# Designing a minibinder against nucleoside 2-deoxyribosyltransferase

The target is a nucleoside 2-deoxyribosyltransferase from Verrucomicrobiota. Its binding site is a largely helical surface with nonpolar side chains, several arginines and neighboring loops.

Target sequence: MDTKKVYLAGCLFDLRHLAGNAMLGEQIESRSNGRYGVYLPQDYEPESLGAKAIRDSDFEGLLDCQAAVIQYDGTELDSGTVVEFMAAKFADIPCVLLRTDFRKGGDRNDDPWNLMCSFYPRSVSLVVDAMHLYVECGHAEIGGVKASENAIERLAELVVGKLDEVVAMDPVAVEGVDRNVALRRLLGM

Starting 66-residue minibinder: GLKEIVDSVPDDSLASALPAMYFIMIRYGNPEEAKEAVEEILKRNSKYFPDATKKDVLELVKSFPN

Structure prediction before any mutation:
């Protein structure tokens, strides 16, 4: 049984995001019992320091994956994460759209994020109230560190379920055309 | 319409260009009109798409199910 490579997209520009991404990635691998291997962009350095080389390294990591988890937290979405999501859709890569931010962040009250990031094929949403999960994991009894570890574990189980769902969806690309290859050519890769 | 979508894309914004090109490709059944619109967006975002050719654009447009 072949392991599917999963790109974990999201903000990675501070220590809390680096740590959270690493913890979630580890738990997705563990809870999937070998079905998923997680690609963390933060673990990979480009072959050179030029801006295009950095961009190409990020896109190569994404386009080599068979699925993506797109972390859409915050009151405004991270533009790099939006770019990665759209590249995945261009390439017909199945995506889980994950939001754990318990604040409403969409254009409308009932939209958890920007409408331009919704309603794409081979995509499923997972919205989790992070505060509810943290409280449910017993932070008042076992402490915030242990509750956070347990919350990430539970979150990963939900993500694996959504990954199983989305990877089972049929490709939408026109037969005989490889959209991944076509997108790489467009990007000059 | 198509002109409004193209006009709404700021120069040098990958985060704006990719969604706009995606919407053009899935909503417009005439590949030549879609190709022309995508080429205009690519021209305004050429620093992100330095080697895009007209053939590459047309191939990509045809890969969408319209």
């Amino acid at each position: 049984m072949d392991t599917k490579k999963v790109y974990l997209a999201g903000c990675l520009f501070d220590l809390r995001h680096l740590a959270g991404n690493a913890m979630l990635g580890e738990q997705i691998e563990s809870r999937s019992n070998g079905r998923y291997g997680v690609y963390l962009p933060q673990d990979y350095e480009p072959e050179s320091l030029g801006a295009k080389a950095i961009r190409d390294s990020d896109f190569e990591g994404l386009l080599d994956c068979q699925a993506a988890v797109i972390q859409y937290d915050g009151t405004e979405l991270d533009s790099g994460t939006v770019v990665e999501f759209m590249a995945a859709k261009f390439a017909d890569i199945p995506c889980v759209l994950l939001r754990t931010d318990f604040r409403k962040g969409g254009d409308r009250n009932d939209d958890p994020w920007n409408l331009m990031c919704s309603f794409y094929p081979r995509s499923v949403s997972l919205v989790v109230d992070a505060m509810h999960l943290y409280v449910e994991c017993g932070h008042a009894e076992i402490g915030g560190v242990k509750a956070s570890e347990n919350a990430i574990e539970r979150l990963a189980e939900l993500v694996v379920g959504k990954l199983d769902e989305v990877v089972a969806m049929d490709p939408v690309a026109v037969e005989g055309v490889d959209r991944n290859v076509a997108l790489r050519r467009l990007l000059g890769m | 319409g198509l002109k409004e979508i193209v006009d709404s894309v700021p120069d040098d914004s990958l985060a704006s260009a990719l969604p706009a090109m995606y919407f053009i490709m899935i909503r417009y059944g005439n590949p030549e009109e879609a190709k022309e619109a995508v080429e205009e967006i690519l021209k305004r975002n050429s620093k992100y798409f330095p080697d895009a050719t007209k053939k590459d654009v047309l191939e990509l447009v045809k890969s969408f199910p319209n």

Every structure and binding outcome here is computed, not measured. Each trial makes replacements in the baseline, the best binder so far. Replaced residues always belong to the binder, and the residues they contact belong to the target.

## Trial 1

Tyr48 hydrogen-bonds through its backbone to Arg55, Asp51 grazes Gly188, Ser63 pairs backbones with Val174, and Phe64 touches Phe90 and Arg179. What are tyrosine 48 to leucine, aspartate 51 to asparagine, serine 63 to methionine and phenylalanine 64 to asparagine likely to do to binding?

Likely diminish it, so the baseline stays. The binder cannot be placed reliably, leaving the cause open.

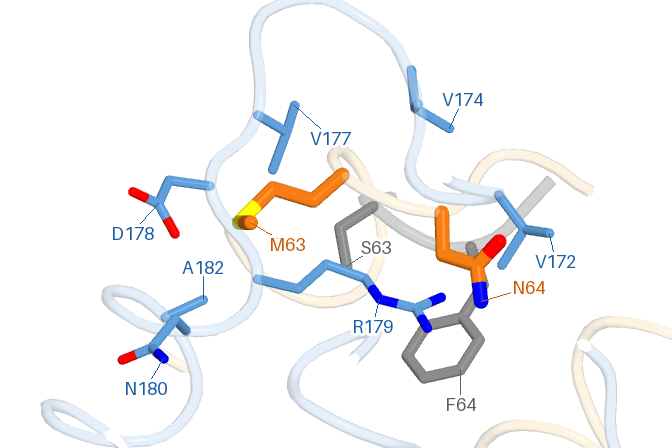
Serine 63 to methionine and phenylalanine 64 to asparagine, overlaid on the baseline pose, with old side chains gray, new ones orange and target residues, including Val174 and Arg179, blue. Only one of the repeated predictions is pictured each time, with dashes for its possible hydrogen bonds; only those that persist from model to model count as bonds in the text.

## Trial 2

Leu14 touches Phe59 and Val83, Ile26 has no stable partner, Tyr48 bonds to Arg55, and Glu59 forms a salt bridge with Arg185. What do leucine 14 to methionine, isoleucine 26 to tyrosine, tyrosine 48 to leucine and glutamate 59 to valine do to affinity?

They raise predicted affinity, and all are kept. Met14 additionally reaches Leu187, Tyr26 meets Pro121, and Leu48 retains the backbone bond. The added nonpolar contact may outweigh losing the salt bridge and binder Phe64's contact with Phe90.

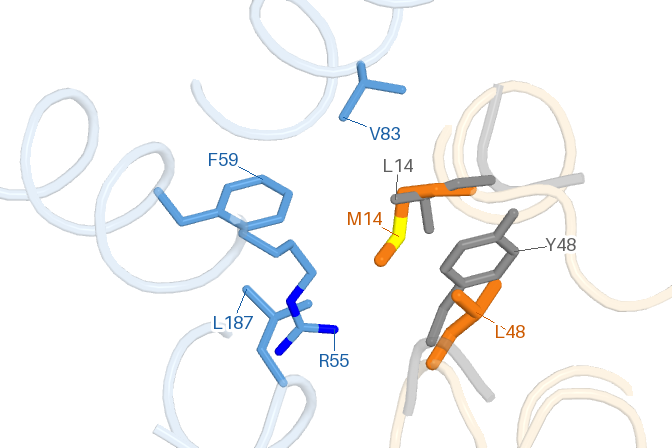
Leucine 14 to methionine and tyrosine 48 to leucine, with target Arg55, Phe59, Val83 and Leu187.

## Trial 3

Ala15 rests against Ser79, and Leu60 against Phe90, Arg179 and Ala182. What happens to binding with alanine 15 to aspartate and leucine 60 to phenylalanine?

Predicted binding weakens, and neither is kept. Asp15 still meets Ser79, Phe60 trades Arg179 for Leu183 and Leu186, and binder Met21 loses Phe90. The ring may disturb nearby packing, or the charge may be costly to bury.

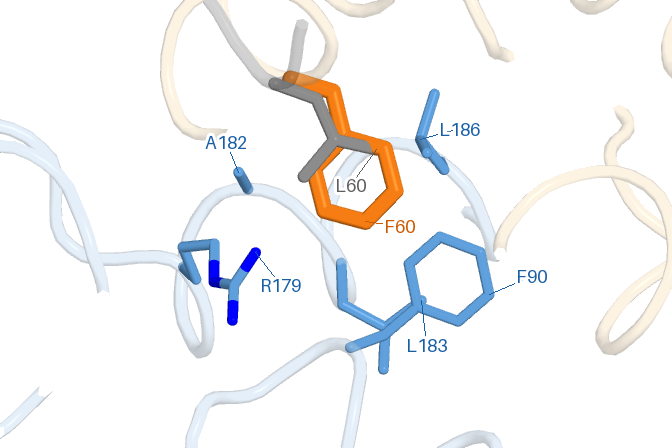
Leucine 60 to phenylalanine, with target Phe90, Leu183 and Leu186.

## Trial 4

Met21 touches Phe90, Tyr26 meets Pro121, Phe49 covers Leu186 and Leu187, and Phe64 meets Arg179. What are methionine 21 to histidine, tyrosine 26 to tryptophan, phenylalanine 49 to histidine and phenylalanine 64 to alanine likely to do to binding?

Likely diminish it greatly, so the baseline stands. No dependable complex emerges; polar histidines may suit these greasy patches poorly.

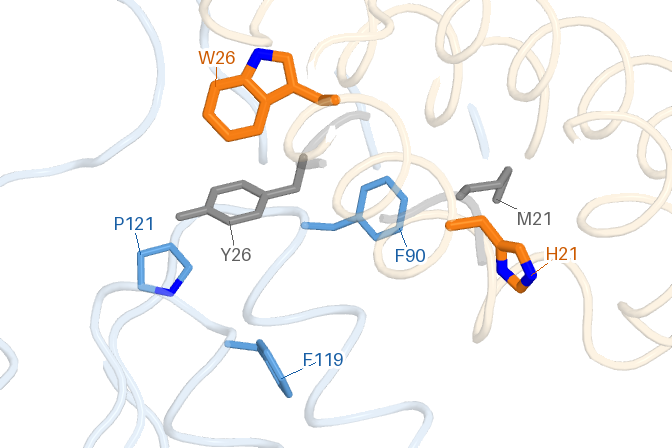
Methionine 21 to histidine and tyrosine 26 to tryptophan, overlaid on the baseline pose near target Phe90 and Pro121.

## Trial 5

Met25 and Leu60 both touch Phe90, Tyr26 meets Pro121, and Arg27 grazes Phe119. What do methionine 25 to isoleucine, tyrosine 26 to aspartate, arginine 27 to lysine and leucine 60 to lysine do to affinity?

They sharply lower predicted affinity and are dropped. The binder's placement becomes uncertain, perhaps because new charges face nonpolar surface.

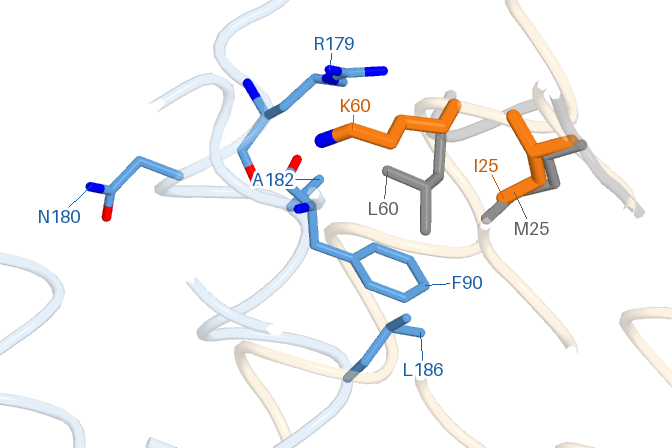
Leucine 60 to lysine and methionine 25 to isoleucine, overlaid on the baseline pose near target Phe90 and Arg179.

## Trial 6

Pro19 touches Met86, Met21 meets Phe90, Arg27 brushes Phe119, and Phe64 meets Arg179. What happens to binding with proline 19 to phenylalanine, methionine 21 to valine, arginine 27 to tryptophan and phenylalanine 64 to tryptophan?

Predicted binding gets much weaker, and none is kept. The modeled arrangement is unreliable; the larger rings may crowd the interface.

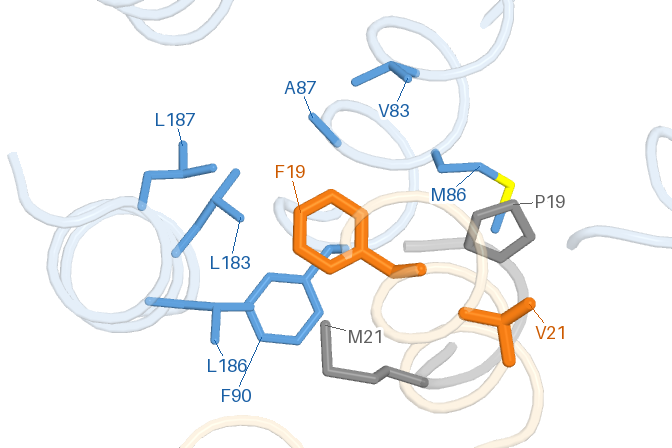
Proline 19 to phenylalanine and methionine 21 to valine, with target Met86 and Phe90.

## Trial 7

Leu18, in the binder's second helix, lies against Met86, Ala87 and Phe90, while Leu42, in the third, grazes Leu186. What are leucine 18 to methionine and leucine 42 to isoleucine likely to do to binding?

Likely enhance it, and both join the baseline. Met18 keeps the same partners, and Ile42 settles against Leu186. Binder Tyr22 gains Pro121, and binder Pro50 gains Lys52. Flexible methionine, branched isoleucine or both may fit more closely.

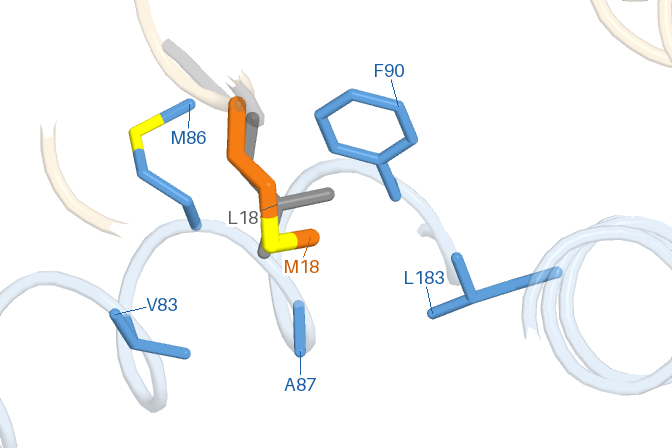
Leucine 18 to methionine, with target Met86, Ala87 and Phe90.

## Trial 8

In the binder's loops, Asp11 has no lasting contact and Phe64 touches Arg179. What do aspartate 11 to glutamate and phenylalanine 64 to glutamine do to affinity?

They greatly lower predicted affinity and are discarded. Without a trustworthy pose, contacts cannot show which replacement is responsible.

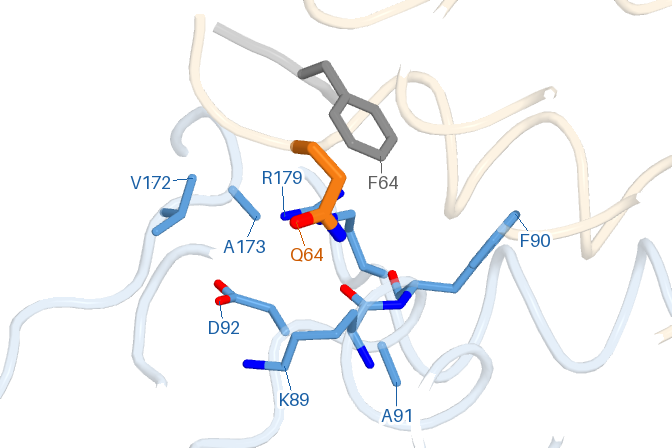
Phenylalanine 64 to glutamine, overlaid on the baseline pose near target Val172 and Arg179.

## Trial 9

Pro19 touches Met86, and Tyr22 spans Met86, Lys89, Phe90, Tyr120 and Pro121. Val57 grazes Leu186, and Val59 brushes Val177 and Ala182. What happens to binding with proline 19 to aspartate, tyrosine 22 to glutamate, valine 57 to phenylalanine and valine 59 to leucine?

Predicted binding weakens greatly, so the baseline holds. No clear binding mode appears, possibly because carboxylates replace nonpolar contacts around target Met86.

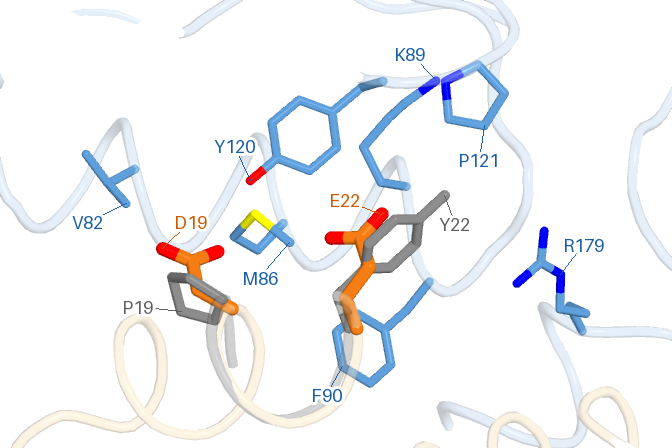
Tyrosine 22 to glutamate and proline 19 to aspartate, overlaid on the baseline pose near target Met86 and Phe90.

## Trial 10

Ala15 touches Ser79, Asp56 meets Arg185, Ser63 bonds to Val174, and Pro65 rests on Val172. What are alanine 15 to arginine, aspartate 56 to glutamine, serine 63 to glutamine and proline 65 to isoleucine likely to do to binding?

Likely diminish it severely, so all are dropped. The pose is uncertain; enlarging small residues or removing an acid beside target Arg185 could contribute.

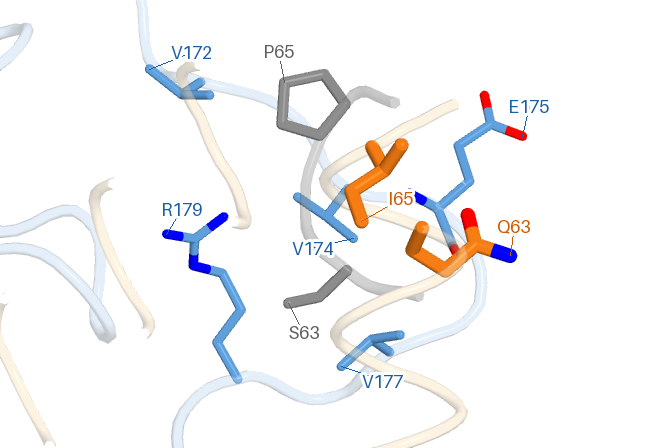
Serine 63 to glutamine and proline 65 to isoleucine, with target Val172, Val174 and Arg179.

## Trial 11

Ala15 sits against Ser79, while Arg27 now lacks a stable partner. What do alanine 15 to arginine and arginine 27 to glutamine do to affinity?

They steeply lower predicted affinity, and neither stays. Arg15 keeps Ser79 and adds a hydrogen bond to Leu77's backbone, so the contacts do not explain the loss. Accommodating a large charged group may cost more than that bond returns.

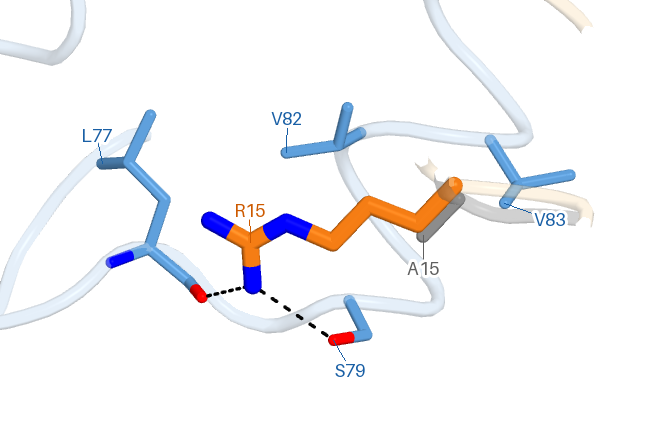
Alanine 15 to arginine, with target Leu77 and Ser79.

## Trial 12

Met18 touches Met86, Ala87 and Phe90, Leu48 bonds to Arg55, Phe49 covers Leu186 and Leu187, and Asp56 meets Arg185. What happens to binding with methionine 18 to glutamine, leucine 48 to isoleucine, phenylalanine 49 to tryptophan and aspartate 56 to histidine?

Predicted binding gets far weaker, and the baseline remains. The binder finds no reliable position; burying glutamine's polar amide is one possible cause.

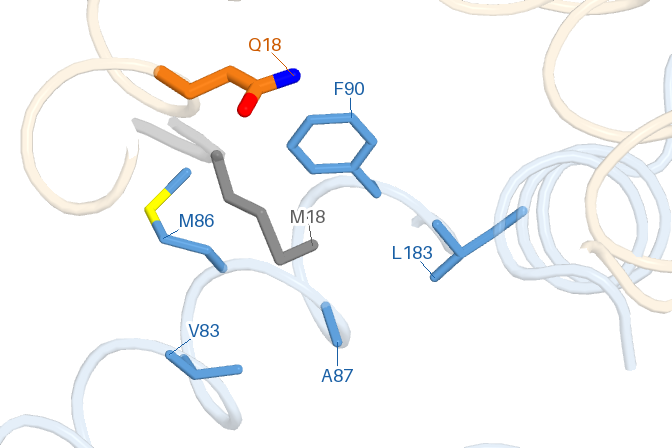
Methionine 18 to glutamine, overlaid on the baseline pose near target Met86 and Phe90.

## Trial 13

Leu48's backbone bonds to Arg55, and Leu60 touches Phe90. What are leucine 48 to isoleucine and leucine 60 to tyrosine likely to do to binding?

Likely diminish it greatly, so both are rejected. No convincing pose forms. Together with trial 3, this suggests position 60 has little room for a ring, although neither trial isolates that change.

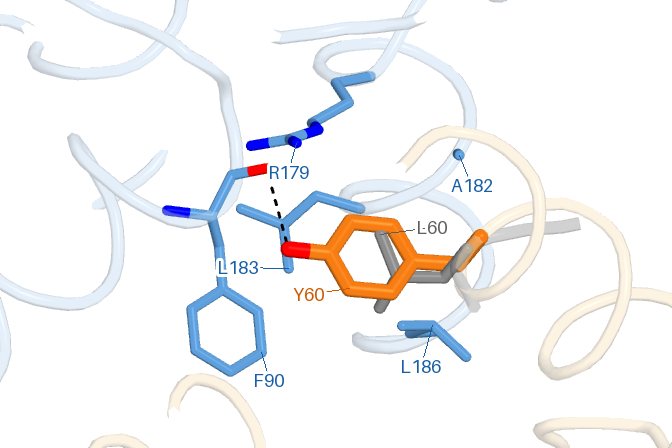
Leucine 60 to tyrosine, with target Phe90, Ala182 and Leu186.

## Trial 14

Binder Arg27, Asn30 and Leu58 make no persistent target contact. What do arginine 27 to asparagine, asparagine 30 to lysine and leucine 58 to glutamate do to affinity?

They raise predicted affinity and enter the baseline. The new residues also lack lasting partners, so contacts leave the gain unexplained. An effect on the binder's fold or charge is possible.

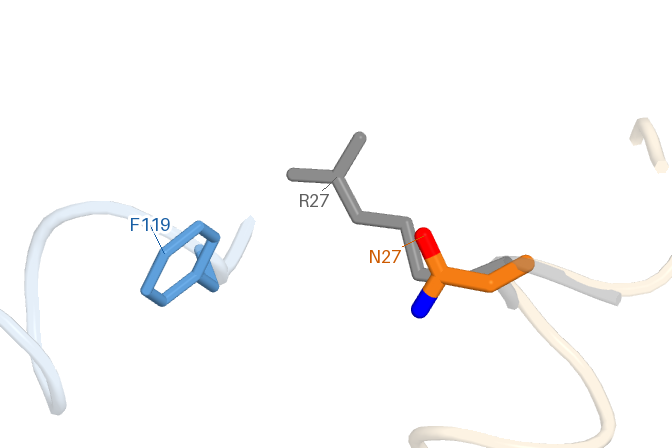
Arginine 27 to asparagine, with target Phe119.

## Trial 15

Met21 touches Phe90, and Tyr22's broad contact includes Pro121. What happens to binding with methionine 21 to leucine and tyrosine 22 to phenylalanine?

Predicted binding weakens, so neither is retained. Leu21 keeps Phe90 and binder Phe64 regains it, but Phe22 loses Pro121. Tyrosine's hydroxyl or methionine's flexibility may matter to the fit.

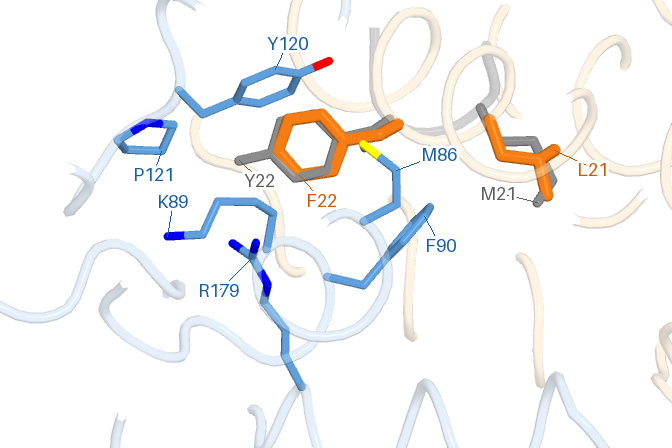
Tyrosine 22 to phenylalanine and methionine 21 to leucine, with target Phe90, Tyr120 and Pro121.

## Trial 16

Loop residue Ser46 has no regular partner, and Phe64 touches Arg179. What are serine 46 to proline and phenylalanine 64 to glutamine likely to do to binding?

Likely enhance it, and both are kept. Gln64 meets Val172, which binder Pro65 releases. Binder Tyr22 and Tyr26 lose Pro121, while Tyr26 gains Phe90 and binder Leu60 gains Leu186. Pro46 makes no lasting contact but may stiffen its loop. Gln64 also appears in trial 8's large loss, so the accompanying sequence seems to matter.

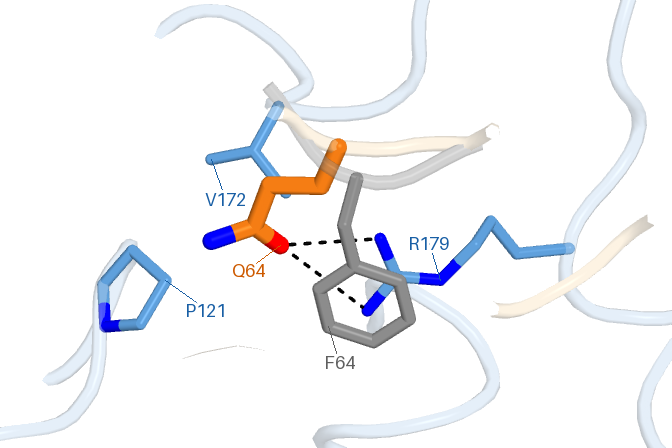
Phenylalanine 64 to glutamine, with target Pro121, Val172 and Arg179.

## What this target wants

The best design combines trials 2, 7, 14 and 16 and is predicted to bind far better than the start, with a confidently modeled interface.

Final sequence: GLKEIVDSVPDDSMASAMPAMYFIMYNYGKPEEAKEAVEEIIKRNPKLFPDATKKDVEVLVKSQPN

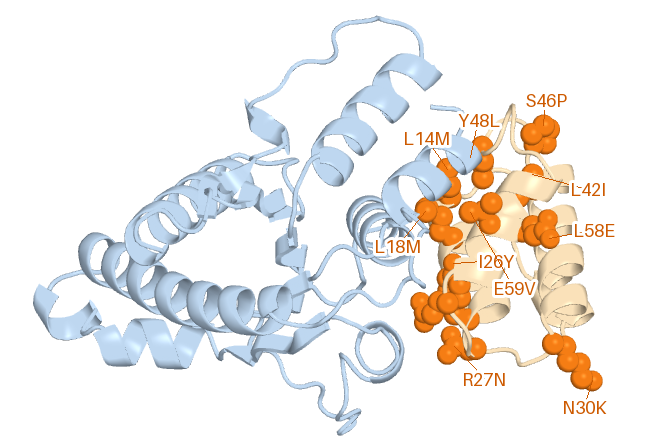
The final complex, with the target pale blue, the binder pale orange and side chains that differ from the start as orange spheres.

The predictions favor a nonpolar face on the binder's second helix. Met14, Met18 and Pro19 together cover target Phe59, Val83 and Met86, while binder Met18, Tyr22, Met25 and Tyr26 surround target Phe90. Another hydrophobic group, binder Met21, Ile42, Phe49, Ala52 and Leu60, gathers around target Leu186.

The favored design also keeps an acid at binder position 56 for a salt bridge with target Arg185, and a small serine at 63 that hydrogen-bonds to target Arg179 and the backbone of Val174.

The predictions disfavor charged replacements for binder Ala15, polar or charged replacements within either hydrophobic group, and rings or lysine at position 60. Because every trial combines replacements, these preferences remain inferences.